# Reading a nanobody interface, edit by edit

The starting design is a 123-residue nanobody that meets its target with all three CDR loops and part of its framework. The target is an orphan protein from an unclassified Marinomonas, or possibly one domain of it.

Target sequence: MFSLGCAYRHAKTVFILPTPPKGEYLVDPNGHLNQPCVADIIAQDGNHWRKILTIMAKLTAGKMDWREYRDTRLIQESECVLFQMPEYLDQDKRYYVCGGQMQSLVKETRDFIQLDEKGLIKVDQNLIFCPYPDYRQFPNKLIDLNLAYLNQVLENK

Starting nanobody: QVQLQESGGGLVQPGGSLRLSCAASGDVNDRTIMGWYRQAPGHQRELVAVKLTADLITYTESVKGRFTISRDNARKMVYLQMNSLKPEDTAVYYCNALGASITGGKLRIYSYWGQGTQVTVSS

Predicted starting complex, target first:
């Protein structure tokens, strides 16, 4: 299974996005995927991925400054990005399924609780439906709504 | 374990008002997210109002300005004041509590529902 960031089995938080970064740094000479740091991704894939990584950091930094978290911790030990739905969801991991394309791939036996008026933030235990991570679709107001939900969890970490 | 009991539903004419109450018991604290949802026959359950924090409250568009959610943490009560009621507001209204706990080192996120209270708006 293709993943970006820390190994999937070790990740506590998994972001599920439709399209990987396009930079040549992703493929080694043998055709296997490299694991770039945030700086490599931003340098090669530009503002589009900077916005994605910024929103991911705001969602995962906890009490740490999100800019410092993005630049030093994000996707190193606790987070990964998948570009396909995993066959099984691990109940010990938190999953952000970002955007309608990836959300349409989730099996229909879920009892989601909608948290915002337009249904952009929906939760079922460890599964979170949220917008595609760009500032227009995922503004700070929706990030704050997610964090209010997550504060019940993160304080015990 | 959380138990939720709704009350205050009934039959009302268009333009009327009702106040729904939800009494919570069990493992509920000030951080437990509580809200109101409704389900009309043949429709999926939809959000009416949810109070995530004192300052972060979400309403569905069709009830903004008419409905007000409020919460009494000391009494573990959640209320929905419904004004200017319309026939389209006819539904079973459910109280929901959404929380998390750590038991045995494992995070558990849980959702509890009341049994619902019927609101009928008709002339």
């Amino acid at each position: 299974m293709f993943s970006l960031g820390c190994a999937y089995r070790h990740a506590k938080t998994v972001f599920i996005l439709p399209t990987p970064p396009k930079g040549e740094y992703l493929v080694d000479p043998n055709g296997h995927l490299n694991q770039p740091c945030v700086a490599d991704i931003i340098a090669q894939d530009g503002n589009h991925w900077r916005k994605i990584l910024t929103i991911m950091a705001k969602l995962t930094a906890g009490k740490m400054d999100w800019r410092e978290y993005r630049d030093t911790r994000l996707i190193q030990e606790s987070e990964c990005v998948l570009f396909q739905m995993p066959e099984y969801l691990d109940q010990d991991k938190r999953y952000y399924v970002c955007g309608g394309q990836m959300q349409s791939l989730v099996k229909e036996t879920r009892d989601f609780i909608q948290l915002d008026e337009k249904g952009l933030i929906k939760v079922d235990q460890n599964l979170i439906f949220c917008p595609y991570p760009d500032y227009r679709q995922f503004p700070n107001k929706l990030i704050d709504l997610n964090l209010a939900y997550l504060n019940q969890v993160l304080e015990n970490k | 374990q959380v138990q939720l009991q709704e009350s205050g539903g009934g039959l009302v004419q268009p333009g009327g008002s009702l106040r729904l109450s939800c009494a919570a018991s069990g493992d509920v604290n000030d951080r437990t997210i509580m809200g109101w949802y409704r389900q009309a026959p043949g429709h999926q359950r939809e959000l009416v109002a949810v109070k995530l924090t004192a300052d972060l409250i979400t309403y569905t568009e069709s009830v903004k300005g008419r409905f007000t959610i409020s919460r009494d943490n000391a009494r573990k009560m959640v209320y929905l004041q419904m004004n200017s009621l319309k026939p389209e507001d006819t539904a079973v209204y459910y109280c929901n509590a959404l929380g998390a706990s750590i038991t045995g080192g494992k995070l558990r996120i849980y959702s509890y529902w009341g049994q619902g209270t019927q609101v009928t708006v008709s002339s």

Residues are numbered sequentially along each chain, without an antibody numbering scheme. All structures and effects on binding here are computed, and none has been tested by experiment.

The binder's Ile33, Leu52, Leu56, Leu98 and Ile109 cover a helical face of the target that includes Leu145, Ala148, Tyr149 and Val153. Nearby, binder Tyr37, Leu47, Thr58 and Trp113 line the target's loop from Ile113 to Glu117. Binder Arg31, Arg45, Lys64 and Lys106 form salt bridges with target Glu155, Asp111, Glu117 and Asp92, respectively. Each variant is made from the best design so far and compared with it.

## CDR2 and the end of CDR3

Q: What does Thr58→Tyr do in the binder's CDR2?

A: The modelled interaction gets much weaker. Thr58 hydrogen-bonds to the backbone of target Leu115 and rests against Asp116 and Glu117. With tyrosine, the binder has no reliable placement. The long aromatic side chain probably cannot put its hydroxyl where threonine does.

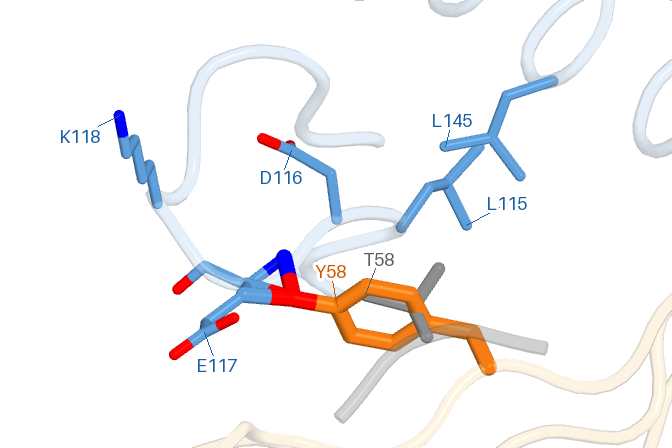
Thr58→Tyr near target Leu115, Asp116 and Glu117, with the old side chain gray, the new one orange and target residues blue. In every panel, a dashed line is a polar contact in that particular model; only those that persist from model to model count as bonds in the text.

Q: How does Ile109→Gly + Ser111→Trp fare in CDR3?

A: It comes out far behind in the prediction. Ile109 lies against target Gln125, Tyr149 and Val153, while Ser111 only grazes target Ile113. The variant's position is uncertain. Glycine removes a nonpolar side chain and tryptophan adds bulk, and either could be responsible.

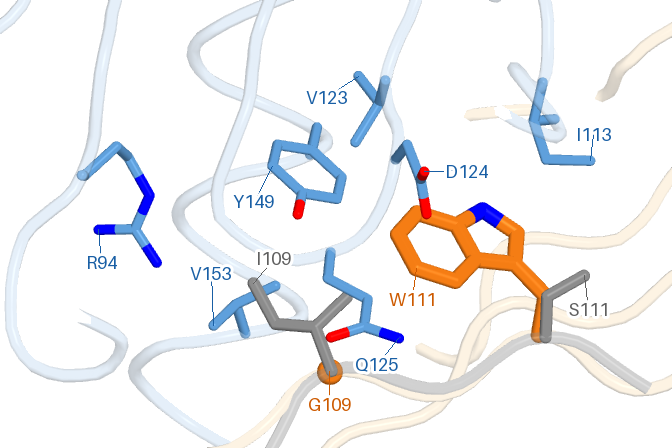
Ile109→Gly + Ser111→Trp, with target Ile113, Gln125, Tyr149 and Val153.

Q: What about Ser111→Lys?

A: This edit is predicted to boost binding and is carried forward. Lysine reaches much farther than serine, forming salt bridges with target Asp111 and Asp124, hydrogen-bonding to that Asp111's backbone and lying along Ile113. Its hydrocarbon stem and positive tip appear well matched to a nonpolar residue flanked by acids. The gain comes even though binder Arg31 loses its salt bridge to target Glu155.

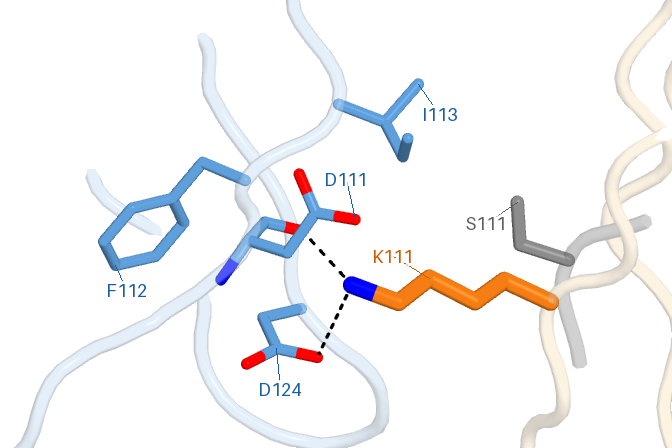
Ser111→Lys among target Asp111, Ile113 and Asp124.

## The target's helical face

Q: What follows from Leu52→Asp in CDR2?

A: It is predicted to destabilize the complex severely. Leu52 sits against target Leu145, Ala148 and Tyr149, and with aspartate the binder finds no dependable pose. Burying a carboxylate on this nonpolar patch would probably cost it water without supplying a charged partner.

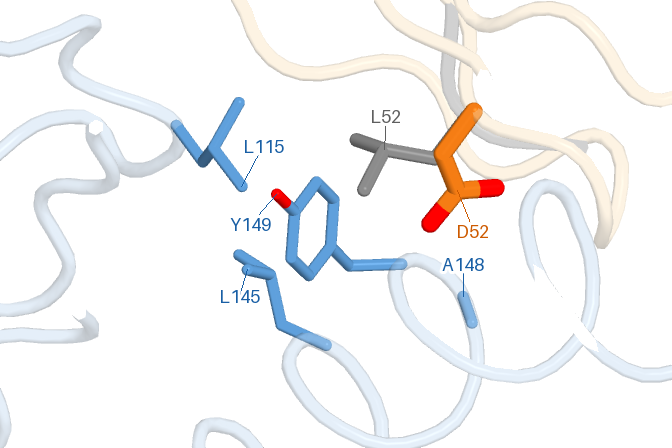
Leu52→Asp laid onto the earlier design's pose, beside target Leu145, Ala148 and Tyr149.

Q: How does Arg31→Lys + Ala100→Ser compare?

A: The modelled interaction gets much stronger, and both edits are kept. In CDR1, Arg31 contacts target Gln152 and Asn156, whereas Lys31 forms a salt bridge with Glu155. In CDR3, Ala100 touches target Val153, whereas Ser100 hydrogen-bonds to Gln152. Binder Leu107 also shifts onto target Gln152 and Val153. Both new side chains find polar partners, so the credit cannot be assigned to either alone.

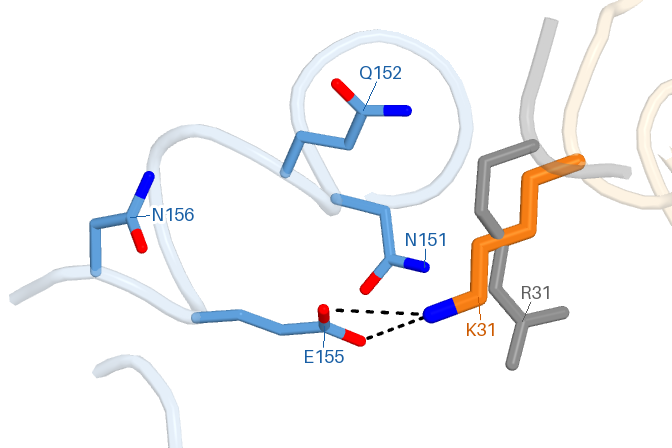
The Arg31→Lys edit of this pair, near target Gln152, Glu155 and Asn156.

Q: What happens with Ser100→Gly?

A: It is predicted to be strongly deleterious. The hydroxyl that bonds to target Gln152 disappears, and the binder's placement becomes unreliable. Since the earlier alanine holds a pose without a hydroxyl, glycine's missing side chain or extra flexibility may also matter.

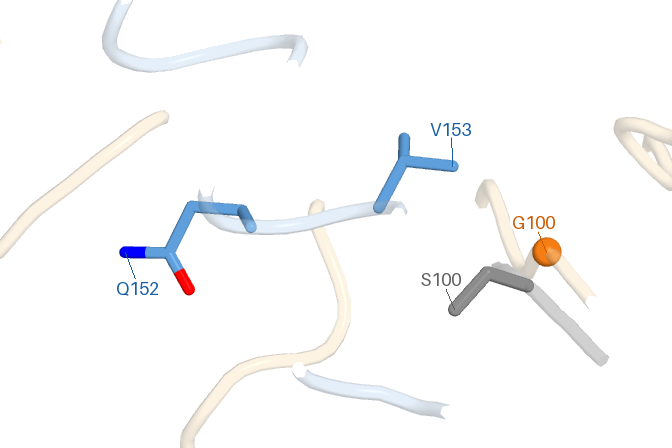
Ser100→Gly beside target Gln152 and Val153.

## CDR3 beside the target's Gln91 and Asp92

Q: What is the effect of Arg108→Tyr?

A: The edit is predicted to diminish binding sharply. Arg108 forms a salt bridge with target Asp92 and hydrogen-bonds to both the backbone and side chain of Gln91. Tyrosine only brushes target Gln91 and Gln125, and binder Ser100 loses its bond to target Gln152. A neutral ring seems a poor substitute for arginine's charge and hydrogen-bond donors.

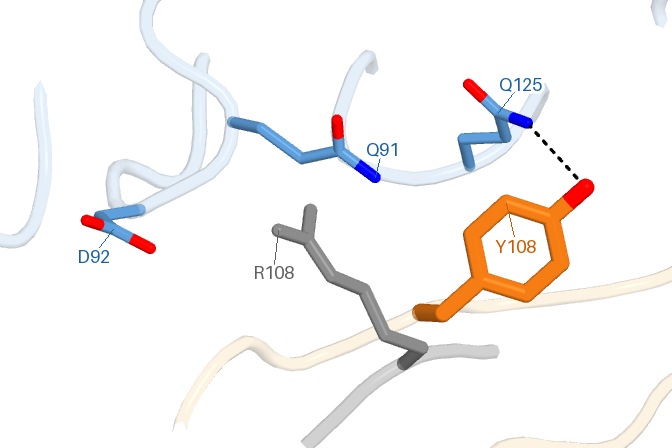
Arg108→Tyr with target Gln91, Asp92 and Gln125.

Q: And Lys106→Arg + Arg108→Glu?

A: The pair comes out behind in the prediction. Arg106 preserves lysine's salt bridge to target Asp92 and touches Gln91, but Glu108 makes no lasting contact. The Ser100 bond to target Gln152 goes too. Reversing the charge near an aspartate is a plausible cause, though neither edit is tested alone.

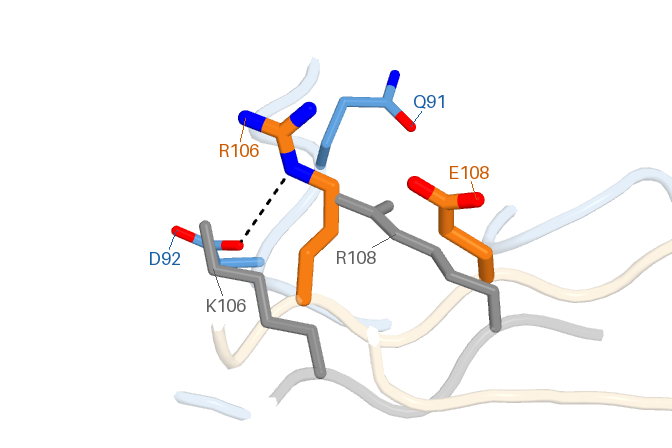
Lys106→Arg + Arg108→Glu beside target Gln91 and Asp92.

## CDR1 and CDR2 along the helical face

Q: Where does Lys31→Asp + Ser100→Phe leave the design?

A: The modelled interaction gets far weaker. The original side chains bond to target Glu155 and Gln152, while the variant has no trustworthy placement. Asp31 may be repelled by target Glu155, and Phe100 may crowd the helix; their effects cannot be separated.

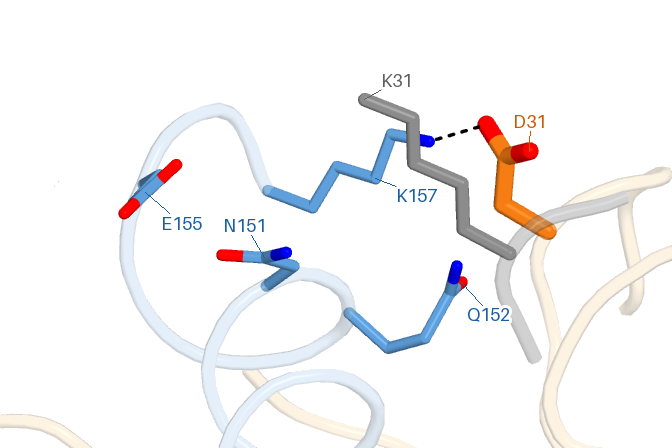
The Lys31→Asp edit of this pair, near target Gln152, Glu155 and Lys157.

Q: What does Thr58→Val do?

A: It is predicted to destabilize the complex greatly. Thr58 bonds to the backbone of target Leu115 and here touches Asp116 and Leu145. Valine has nearly the same shape but no hydroxyl, and the pose becomes uncertain. Together with the tyrosine variant, this suggests that the site needs a hydrogen-bonding group at threonine's short reach.

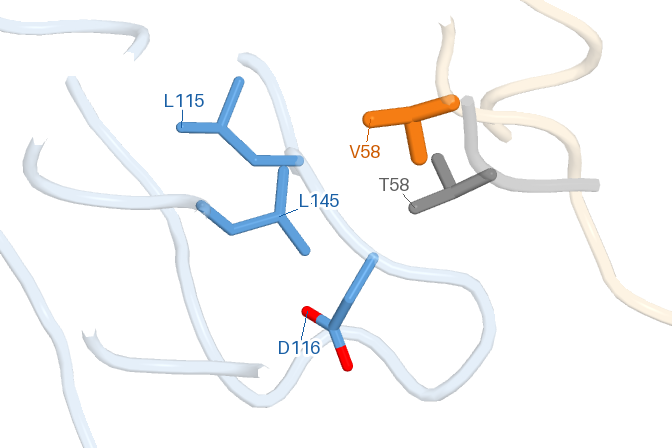
Thr58→Val with target Leu115, Asp116 and Leu145.

Q: How does Leu52→Phe turn out?

A: It falls far behind in the prediction. Phenylalanine keeps leucine's contacts with target Leu145 and Ala148 and adds Leu115. However, binder Thr58 loses its bond to the backbone of target Leu115, and Ser100 loses its bond to target Gln152. The larger ring may displace its neighbours. Taken with the aspartate result, this suggests that both size and nonpolar character matter here.

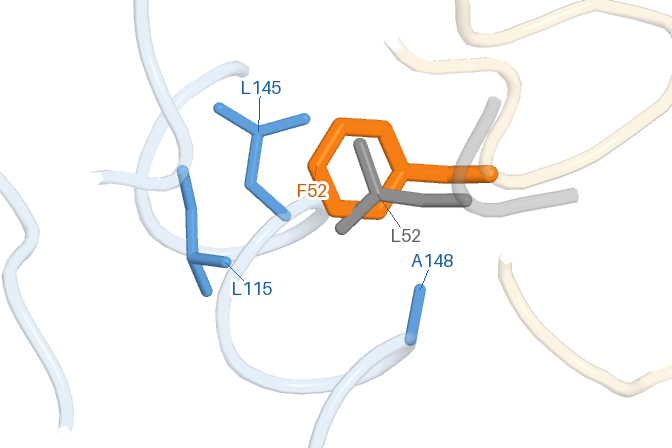
Leu52→Phe against target Leu115, Leu145 and Ala148.

Q: What comes of Lys31→Ser?

A: This edit is predicted to be highly deleterious. The salt bridge with target Glu155 is lost, and serine only skims Gln152 and Asn156. Binder Ser100 and Arg108 also lose their links to target Gln152 and Asp92, respectively. Serine is probably too short to engage this end of the helix.

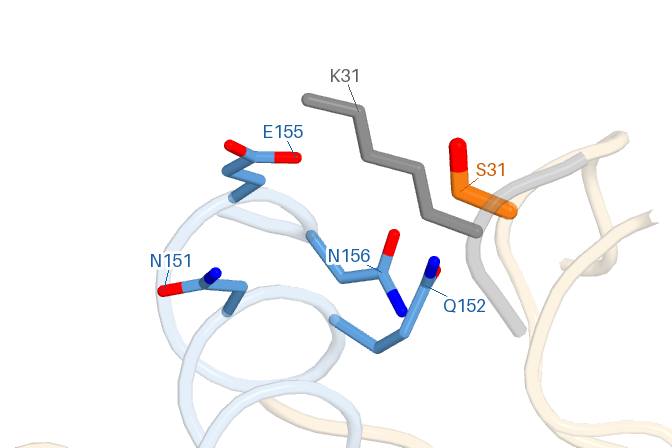
Lys31→Ser near target Gln152, Glu155 and Asn156.

## CDR3 and CDR1 at the target's C-terminal end

Q: What does Ile109→Pro change?

A: It is predicted to boost binding substantially and joins the best design so far. Isoleucine here touches target Tyr149, while proline lies against Gln125 and Leu154. Binder Lys31 gives up target Glu155, contacts Gln152 and Lys157, and bonds to Gln152 through its own backbone. Ser100 exchanges target Gln152 for the backbone of Val153. Proline's rigid ring may set CDR3 in a shape that fits this region better.

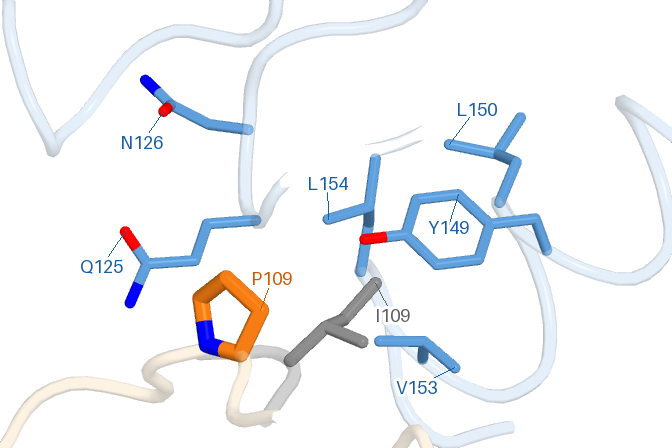
Ile109→Pro with target Gln125, Tyr149, Val153 and Leu154.

Q: What happens with Ser100→Asn?

A: The edit is predicted to be neutral, so serine stays. Asparagine retains the hydrogen bond to the backbone of target Val153, touches that residue and adds a bond to the backbone of Gln152. Either compact polar side chain seems adequate, and the added contacts bring no evident gain.

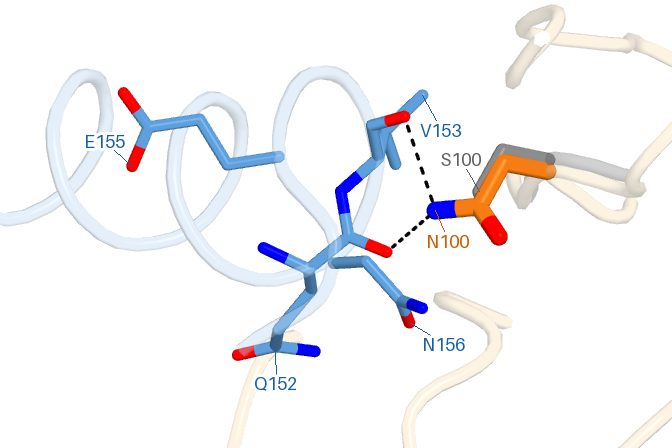
Ser100→Asn beside target Gln152 and Val153.

Q: How does Gly99→Leu fare?

A: The modelled interaction gets much weaker. Both residues make only glancing contact with target Val153, so local contacts do not explain the result. Elsewhere, binder Lys31 no longer rests on target Gln152, nor Arg108 on target Gln91, and Trp113 loses its hydrogen bond to target Asp111. The loop may need glycine's small size or backbone freedom.

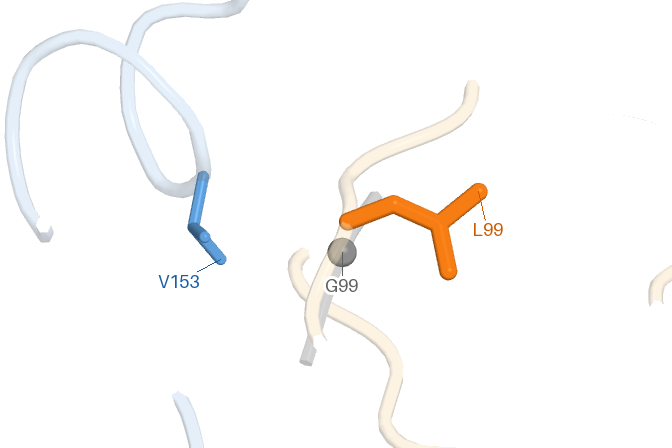
Gly99→Leu next to target Val153.

Q: What is the effect of Lys31→Tyr?

A: It comes out about level in the prediction, and lysine is retained. Tyrosine makes the same backbone hydrogen bond to target Gln152 and the same contacts with Gln152 and Lys157. With the Glu155 salt bridge already gone in the Pro109 design, reach appears to matter more than charge.

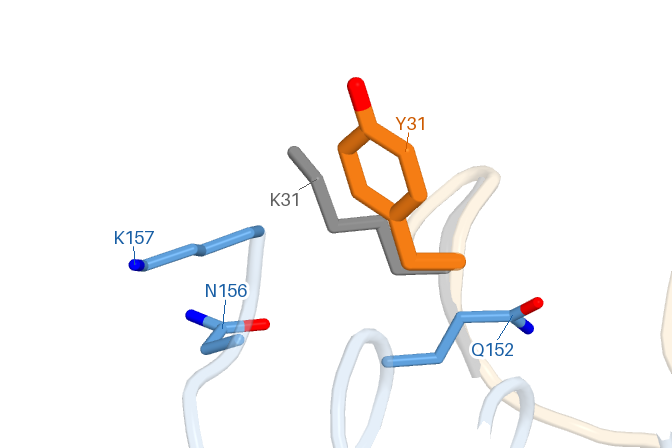
Lys31→Tyr with target Gln152, Asn156 and Lys157.

Q: What about Leu107→Pro + Arg108→Ile?

A: Predicted binding is essentially unchanged, and the pair is not carried forward. Pro107 keeps leucine's contacts with target Glu155 and Asn156 and adds Leu154. Ile108 gives up arginine's links to target Gln91 and Asp92, while binder Lys31 gains hydrogen bonds to target Asn156. Gains may offset losses, or Arg108 may matter less once Pro109 is present.

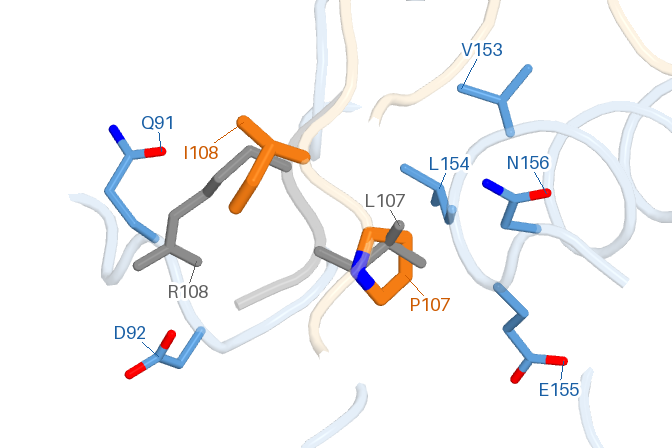
Leu107→Pro + Arg108→Ile, with target Gln91, Asp92, Leu154, Glu155 and Asn156.

Q: What does Ile102→Arg do?

A: It is predicted to be neutral, and isoleucine stays. Although Ile102 touches target Asn156 in the starting design, it has no persistent contact in the best design so far, and neither does arginine. The position probably faces solvent, where a new charge changes little.

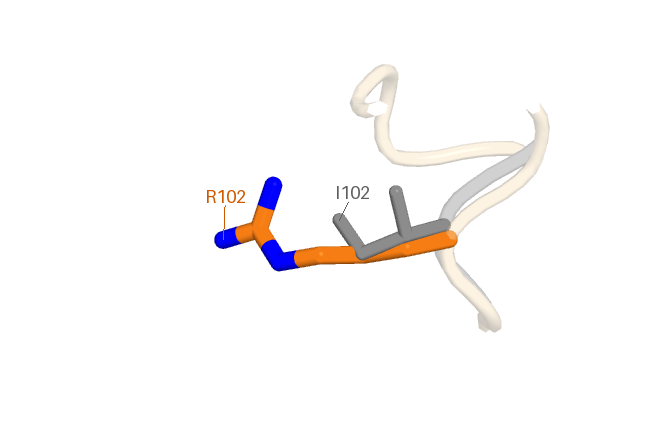
Ile102→Arg, with no target residue close enough to be drawn.

## The whole interface

The best design overall carries Arg31→Lys + Ala100→Ser + Ile109→Pro + Ser111→Lys. It comes out far ahead of the start in the prediction, and its interface is modelled with confidence.

Final nanobody: QVQLQESGGGLVQPGGSLRLSCAASGDVNDKTIMGWYRQAPGHQRELVAVKLTADLITYTESVKGRFTISRDNARKMVYLQMNSLKPEDTAVYYCNALGSSITGGKLRPYKYWGQGTQVTVSS

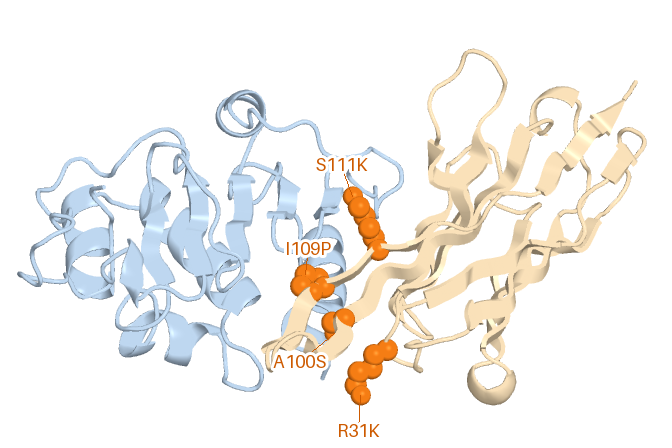
The final complex, with the target pale blue, the binder pale orange and side chains that differ from the start as orange spheres.

## What this target wants from a binder

On the helical face, the predictions favor nonpolar side chains of fitting size. Binder Leu52 covers target Leu145 and Ala148, and neither aspartate nor phenylalanine replaces it. Binder Ile33, Leu56 and Leu98 complete this patch, though they are not varied.

Along the target's loop, they favor Thr58 for its short hydrogen bond to the Leu115 backbone, and Lys111 for reaching target Asp111 and Asp124. Binder Tyr37, Leu47, Lys64 and Trp113 also contact this loop but remain untested. Near target Asp92, positive residues at binder positions 106 and 108 are a reasonable choice, although Arg108 can be replaced in a design carrying Pro107 and Pro109.

Toward the target's C-terminus, the predictions favor Pro109, Gly99 and a compact polar residue such as serine or asparagine at binder position 100. Position 31 appears to need a long side chain, with lysine and tyrosine comparable once Pro109 is present.

They disfavor charge or extra bulk at binder position 52, tyrosine or valine at 58, leucine at 99, glycine at 100, serine at 31 and tyrosine at 108. A new contact is no guarantee of better predicted binding, especially when existing hydrogen bonds are lost with it.